# Minibinder mutations against a DUF3467 domain-containing protein

The target was a DUF3467 domain-containing protein from the FCB group.

Target sequence: MIKTPPRINVRPEDADGVYSNIALVSFSRAEFVLDFARQMPGVPSASLKARIILSPHRVKALVAALESQVKVYESKYGKLEDNDPQGAIGFQNPPGLPPAEE

Starting binder sequence: DPLYRLFVRDSDGRAYVAPVRREGKNIFRLFIYDPKKAGHRMRAAVLITDPDATPDELREALKRAARLVLERERRQ

The two are predicted to dock like this:
């Protein structure tokens, strides 16, 4: 077992990162799968940009880290207001969806 | 309290039903199962969408999400 974590090397193809505005979270007993996709305005399809597979314990730690950093962000830049859909006229009832077909 | 029901097929043509429940402004939970198989394991996933998605974009995002879950479960 490595006692000291290795340095994180960033390959050139990874340096720019990927933009995502869609996330899909699912799990089995052994793992969580986080899929990040991008949907462009006016384009119905979405492209999968990244799939991250994590153990349940690592996901639990990630949630805690994200909550911590969101709190820091809000302390610096103001509260993010998106937890009350009843106040958002356009988002309480999304338009009805027809049955899906393949 | 499903908001909507999706009907999807996997790559083998097997049919599934996916009730969709809204859990937040742009957060949806999907439950995916084969209706012809008693005791079939229900697959679940949570989708976070673009908050500005049109109805067609939302429908396609939900449909794609269901297919992705089915494809991942088959590899396991």
């Amino acid at each position: 077992m490595i006692k000291t974590p290795p340095r994180i090397n960033v390959r050139p193809e990874d340096a720019d990162g990927v933009y995502s505005n869609i996330a899909l979270v699912s799990f089995s007993r052994a793992e969580f799968v986080l899929d990040f996709a991008r949907q462009m305005p006016g384009v119905p399809s979405a492209s999968l940009k990244a799939r991250i597979i994590l153990s349940p314990h690592r996901v639990k730690a990630l949630v805690a880290a994200l909550e911590s950093q969101v709190k820091v962000y809000e302390s610096k830049y103001g509260k993010l207001e998106d937890n009350d859909p009843q106040g958002a006229i356009g988002f309480q009832n999304p338009p009805g969806l027809p049955p899906a077909e393949e | 309290d499903p908001l909507y029901r999706l009907f999807v097929r996997d790559s083998d043509g097997r049919a599934y039903v996916a009730p969709v429940r809204r859990e937040g402004k742009n957060i949806f939970r999907l439950f995916i199962y084969d209706p012809k198989k008693a005791g079939h394991r229900m697959r679940a996933a949570v989708l976070i969408t673009d908050p500005d998605a049109t109805p067609d974009e939302l429908r396609e995002a939900l449909k794609r999400a269901a297919r992705l879950v089915l494809e991942r479960e088959r590899r396991q």

Nothing was tested at the bench; all structures and effects on binding were model predictions.

## Ala44Glu and Ile48Val

The Ala44Glu/Ile48Val mutant was predicted to help binding relative to the starting binder. Both sites lay on the binder's fourth strand, which paired with a target strand. Val48 kept the backbone hydrogen bonding to target Ala23 but lost the isoleucine's packing there, while Glu44 only grazed target Ser26 and Phe27. The pose shifted, and these contacts did not explain the gain. The mutant became the template, the best design so far and the basis for further mutations.

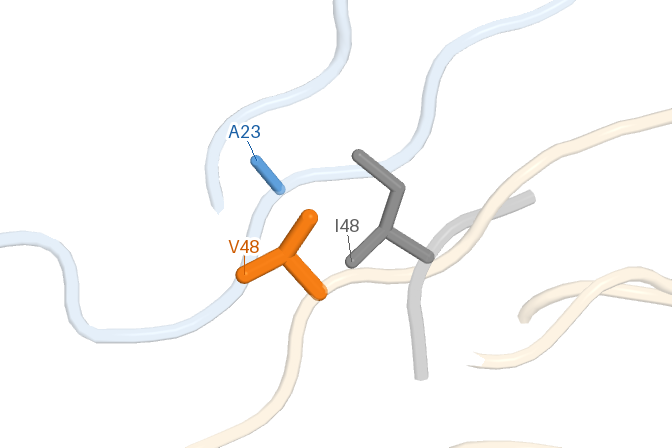
Ile48Val beside target Ala23, with the old side chain in gray, the new one in orange and target residues in blue. Throughout, dashed lines are the polar contacts of just the one model drawn; the text counts only contacts that most of the models share.

## Gly24Ile and Ala65Ile

The Gly24Ile/Ala65Ile mutant was expected to bind far less strongly than the template, and yielded no reliable complex. Binder Gly24, on the second strand, had only brushed target Pro85, whereas helix residue Ala65 had packed against target Leu24. A branched isoleucine may have crowded that contact, although replacing the glycine could also have strained the binder.

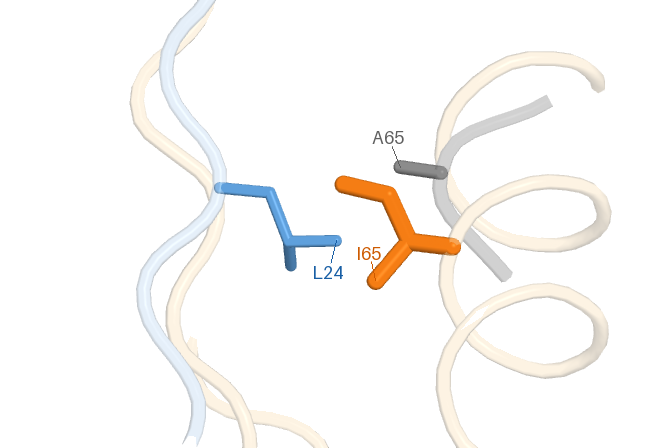
Ala65Ile beside target Leu24.

## Phe31Ala and Leu47Val

In the modelled complex, Phe31Ala with Leu47Val reduced affinity. Leu47, on the pairing strand, had rested against target Leu24; the shorter valine only skimmed target residues Ile22 to Leu24. Binder position 31 made no stable target contact in either form, though removing its ring may have loosened the fold. The pose shifted, and a new hydrogen bond from binder Arg43 to the target Phe27 backbone did not compensate.

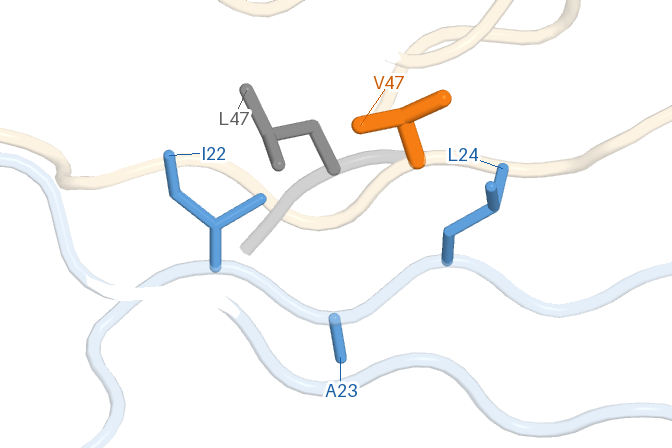
Leu47Val with target Ile22, Ala23 and Leu24.

## Glu44Met and Ala65Leu

In the Glu44Met/Ala65Leu mutant, predicted recognition of the target was much poorer than in the template, and the binder could not be placed reliably. Glu44 had been peripheral, while Ala65 had sat against target Leu24. As with isoleucine, a larger residue at position 65 accompanied a severe loss. This suggested limited room there, although neither mutation was examined alone.

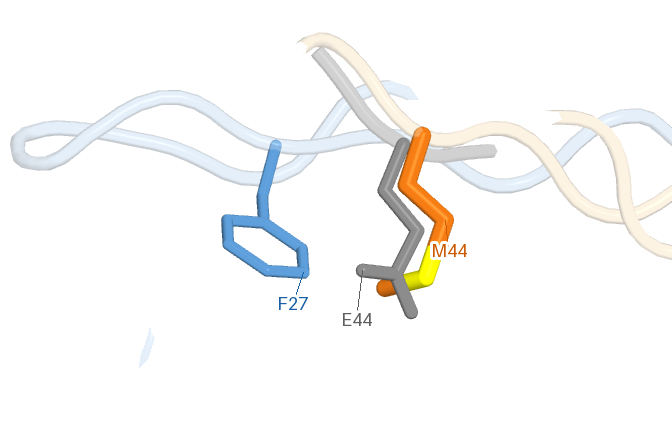
Glu44Met near target Phe27, with the mutant laid onto the template's pose.

## Arg9Lys and Arg22Ser

Arg9Lys with Arg22Ser left predicted binding about unchanged, and the template was retained. Binder position 9, on the first strand, had no lasting target contact before or after. On the second strand, Ser22 lost the arginine's hydrogen bond to the target Gln86 backbone. In the shifted pose, binder Tyr4 gained packing on target Phe91, which may have offset that loss.

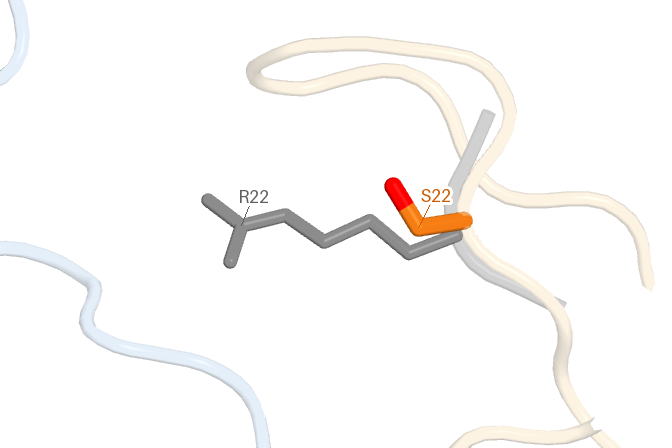
Arg22Ser, with the old binder laid onto the new pose and no target residue close enough to draw.

## Ala53Asp and Asp56Asn

The Ala53Asp/Asp56Asn mutant was predicted to bind less strongly. Neither site, one in the loop before the binder's helix and one early in the helix, engaged the target before or after. The pose moved, however: binder Glu57 lost its contacts with target Gln39 and Gly42, and binder Glu60 left target Pro44. The effect was probably indirect, through the positioning of the helix.

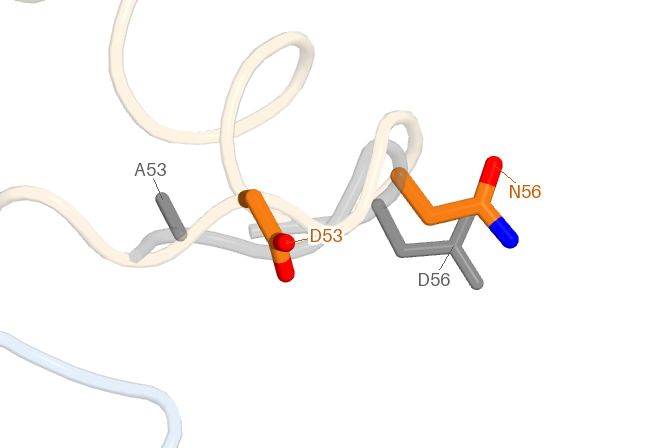
Ala53Asp and Asp56Asn, with the old binder laid onto the new pose and no target residue within drawing range.

## Ala45Leu and Arg72Lys

Ala45Leu with Arg72Lys lowered the computed affinity of the complex. On the pairing strand, Ala45 had packed on target Ser26, whereas Leu45 met target Leu24 in a shifted pose. Helix residue Arg72 had hydrogen-bonded to target Ser26, formed a salt bridge with Asp35 and packed on Val33 and the like-charged Arg51. Lys72 kept only the Val33 contact and paired with target Glu31 instead. Either the smaller network or the added bulk at position 45 could have been responsible.

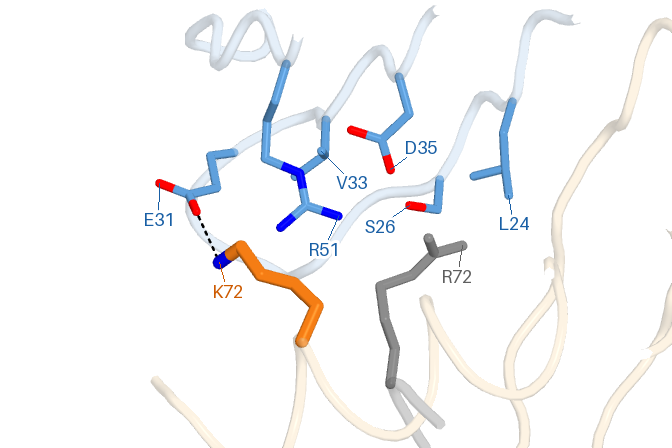
Arg72Lys among target Leu24, Ser26, Glu31, Val33, Asp35 and Arg51.

## Leu3Thr and Ala45Trp

Modelled recognition by the Leu3Thr/Ala45Trp mutant fell far below that of the template, with no dependable pose. Leu3, in the binder's opening loop, had made no persistent target contact. Ala45 had fitted against target Ser26, so the likelier cause was a large indole ring obstructing the paired strands, consistent with the loss that accompanied leucine there.

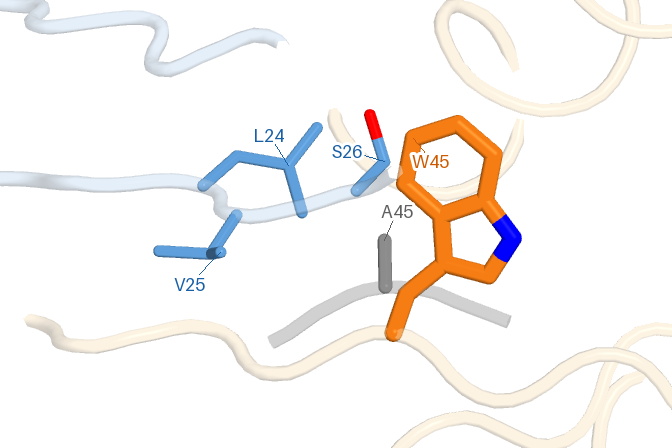
Ala45Trp beside target Leu24, Val25 and Ser26.

## Lys37Met and Leu47Phe

Lys37Met with Leu47Phe was predicted to hurt binding severely, and no credible complex emerged. Binder loop residue Lys37 had not engaged the target, whereas Leu47 had packed on target Leu24. Both valine and phenylalanine at position 47 thus appeared in poorer mutants, suggesting that leucine's shape mattered as well as its hydrophobicity.

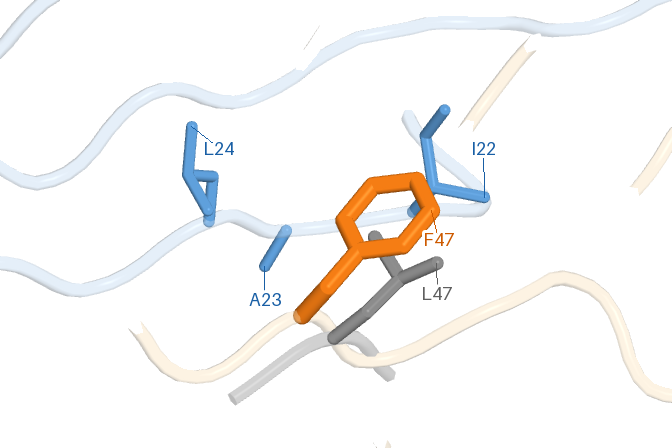
Leu47Phe with target Ile22, Ala23 and Leu24.

## Tyr4Asp and Val48Ser

The Tyr4Asp/Val48Ser mutant probably bound less strongly, according to the prediction. Binder Tyr4 had lightly touched target Ile89, a contact that aspartate lost as the pose shifted. Ser48 preserved the backbone pairing with target Ala23. The small contact changes explained little, although serine favors strands less than valine does and may have weakened the binder's edge.

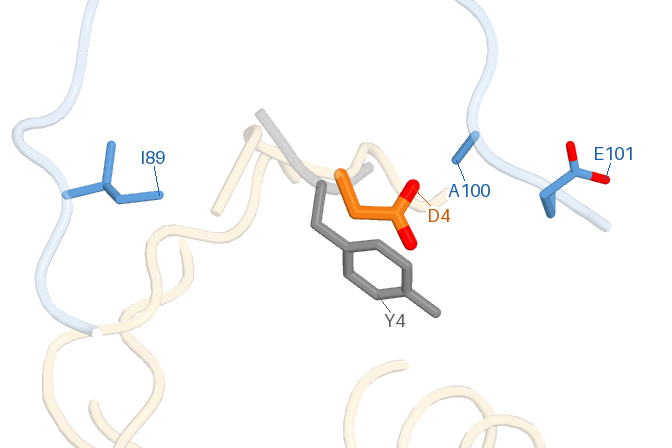
Tyr4Asp with target Ile89, Ala100 and Glu101.

## Asp1Asn and Glu44Ser

In the predicted complex, Asp1Asn with Glu44Ser was roughly affinity-neutral and was not carried forward. The binder's first residue lost a marginal contact with target Gln92, and Ser44 still grazed target Ser26 but no longer Phe27. Neither negative charge appeared essential.

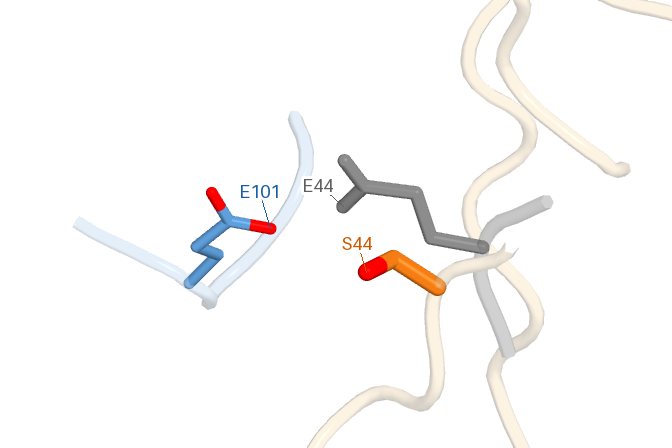
Glu44Ser, shown with target Glu101.

## Arg5Phe and Ala38Met

The Arg5Phe/Ala38Met mutant showed poorer predicted recognition than the template. On the binder's first strand, Arg5 had skimmed target Pro98, whereas Phe5 packed on target Pro94; binder Tyr4 also gained target Phe91. Loop position 38 remained without steady target contact. The added packing did not account for the decline.

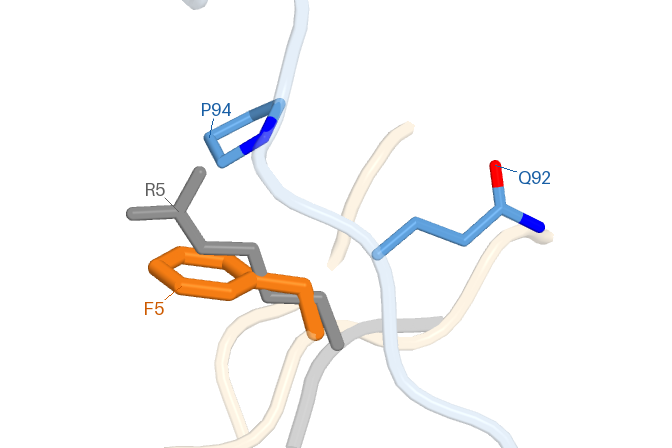
Arg5Phe with target Gln92 and Pro94, the old binder laid onto the new pose.

## Arg43Phe and Glu44Tyr

Arg43Phe with Glu44Tyr was computed to weaken binding. Phe43 lost the arginine's light contact with target Phe27 and Ser28, and Tyr44 only brushed target residues Val25 to Phe27. Binder Tyr4 again gained target Phe91. The new rings on the pairing strand found no substantial packing, so they may have left hydrophobic surface exposed.

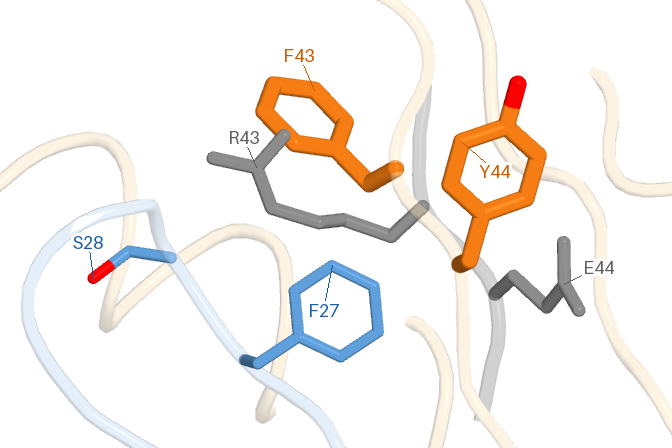
Glu44Tyr and Arg43Phe near target Phe27 and Ser28.

## Asp50Pro and Glu57Gln

The Asp50Pro/Glu57Gln mutant was expected to bind more strongly and became the template. In the loop after the pairing strand, Pro50 gave up the aspartate's hydrogen bonds to target Asn21 but extended its packing from Asn21 to Ile22 and Gln39. On the helix, Gln57 still packed on target Gln39 and added Pro44. Hydrogen bonds to target Met40 and Val43 backbone atoms replaced those to Gln39 and Gly42 as the pose shifted. Proline may have stiffened the binder's loop, and a neutral amide can donate hydrogen bonds to backbone carbonyls, but the contributions were not separated.

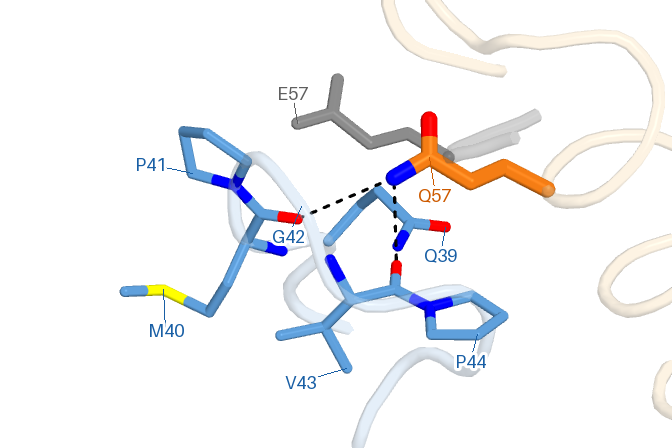
Glu57Gln beside the target loop from Gln39 to Pro44.

## Ile27Val and Glu44Pro

Ile27Val with Glu44Pro was affinity-reducing in the modelled complex. Binder position 27, on the third strand, had no stable target contact in either form. Pro44 packed on target Phe27, which the glutamate had only grazed, but the pose moved and binder Pro2 lost target Gln92. Proline lacks a backbone NH and may have distorted the pairing strand.

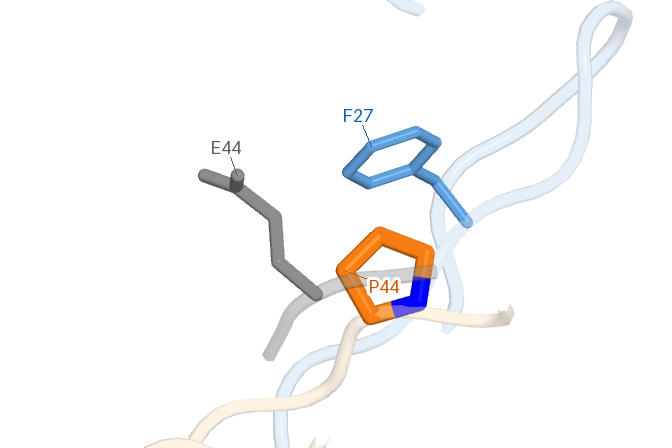
Glu44Pro beside target Phe27.

## Arg72Tyr and Glu73Phe

In the Arg72Tyr/Glu73Phe mutant, predicted recognition improved over the template, which it replaced. By this stage, Arg72 packed only on target Val33, and Glu73 made no lasting target contact. Tyr72 hydrogen-bonded to target Glu31 and packed on Glu31, Val33, Arg51 and Ile53, while Phe73 covered target Ser26, Phe27, Ser28 and Val33. The two helix rings probably helped by burying this face of the target's sheet. In the shifted pose, binder Phe7, Arg22 and Leu58 gained target Glu101, Pro95 and Leu97, respectively, while binder Pro2 lost target Gln92.

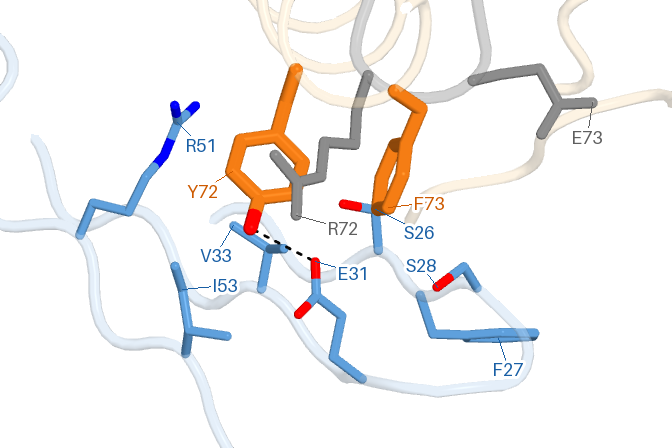
Arg72Tyr and Glu73Phe with target Ser26, Phe27, Ser28, Glu31, Val33, Arg51 and Ile53.

## Arg22Thr and Glu44Tyr

Arg22Thr with Glu44Tyr was predicted to harm binding greatly. Thr22 lost the arginine's packing on target Pro95, and Tyr44 lost even the glutamate's faint contact with the target strand. The pose shifted, separating binder Phe7, Ala45 and Gln57 from target Glu101, Ser26 and Gln39, respectively. A mutant with serine at position 22 had been neutral, so the loss may have reflected the tyrosine or the arginine's newer role against Pro95.

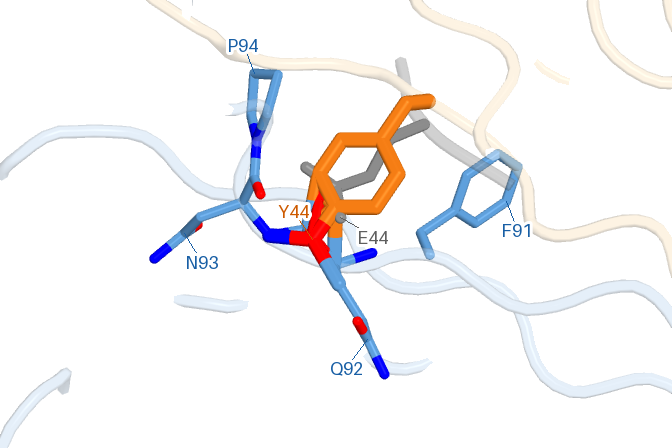
Glu44Tyr with target Phe91, Gln92, Asn93 and Pro94, the old binder laid onto the new pose.

## Tyr4Trp and Arg22Val

The Tyr4Trp/Arg22Val mutant was expected to bind far less strongly and gave no trustworthy pose. Binder Tyr4 had packed on target Pro94 and Leu97 and hydrogen-bonded through its backbone to Asn93, while binder Arg22 had rested on target Pro95. A larger ring and a shorter side chain may together have disrupted the hold on the target's proline-rich tail.

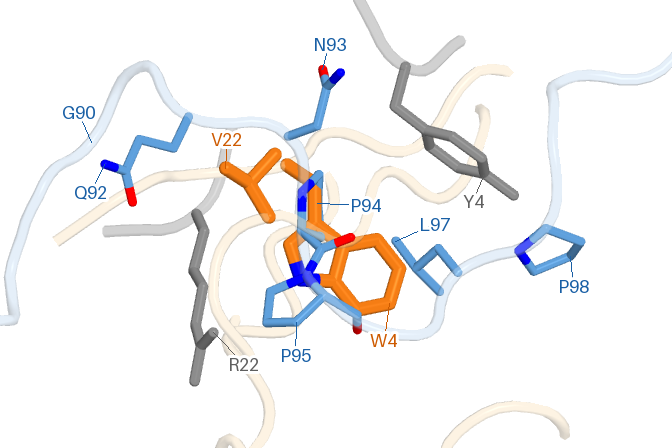
Tyr4Trp and Arg22Val with target residues including Asn93, Pro94, Pro95 and Leu97, the mutant laid onto the template's pose.

## Final design and target preferences

The best design combined Ala44Glu, Ile48Val, Asp50Pro, Glu57Gln, Arg72Tyr and Glu73Phe. Its predicted binding was far better than that of the starting binder, and its interface was modelled with confidence.

Final binder sequence: DPLYRLFVRDSDGRAYVAPVRREGKNIFRLFIYDPKKAGHRMREAVLVTPPDATPDQLREALKRAARLVLEYFRRQ

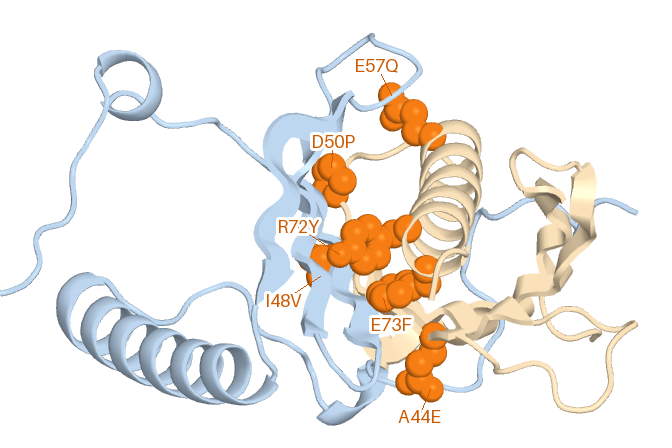
The final complex, with the target in pale blue, the binder in pale orange and side chains that differ from the start as orange spheres.

Because mutations came in pairs, preferences at single positions remained inferences. The predictions favored an intact strand pairing, with binder Val46 and Val48 bonded through their backbones to target Val25 and Ala23. Beside it, they favored small binder residues at positions 45 and 65, against target Ser26 and Leu24, and leucine at position 47, which shared target Leu24 with binder Leu68. Position 44 accepted glutamate or serine.

On either side of this core, the predictions favored binder Pro50 and a neutral Gln57 near target Gln39, and aromatic rings at binder positions 72 and 73 over the sheet around target Val33. The target's tail was held by the rings of binder Tyr4, Phe7 and Phe28, by Arg21, Arg22, Leu58 and Leu62, and by salt bridges from binder Arg59 and Lys63 to target Glu101.

The predictions argued against bulk at binder positions 45 and 65, a smaller or aromatic residue at 47, and methionine, tyrosine or proline at 44. They also disfavored replacing Tyr4, or shortening Arg22 once it packed against the tail.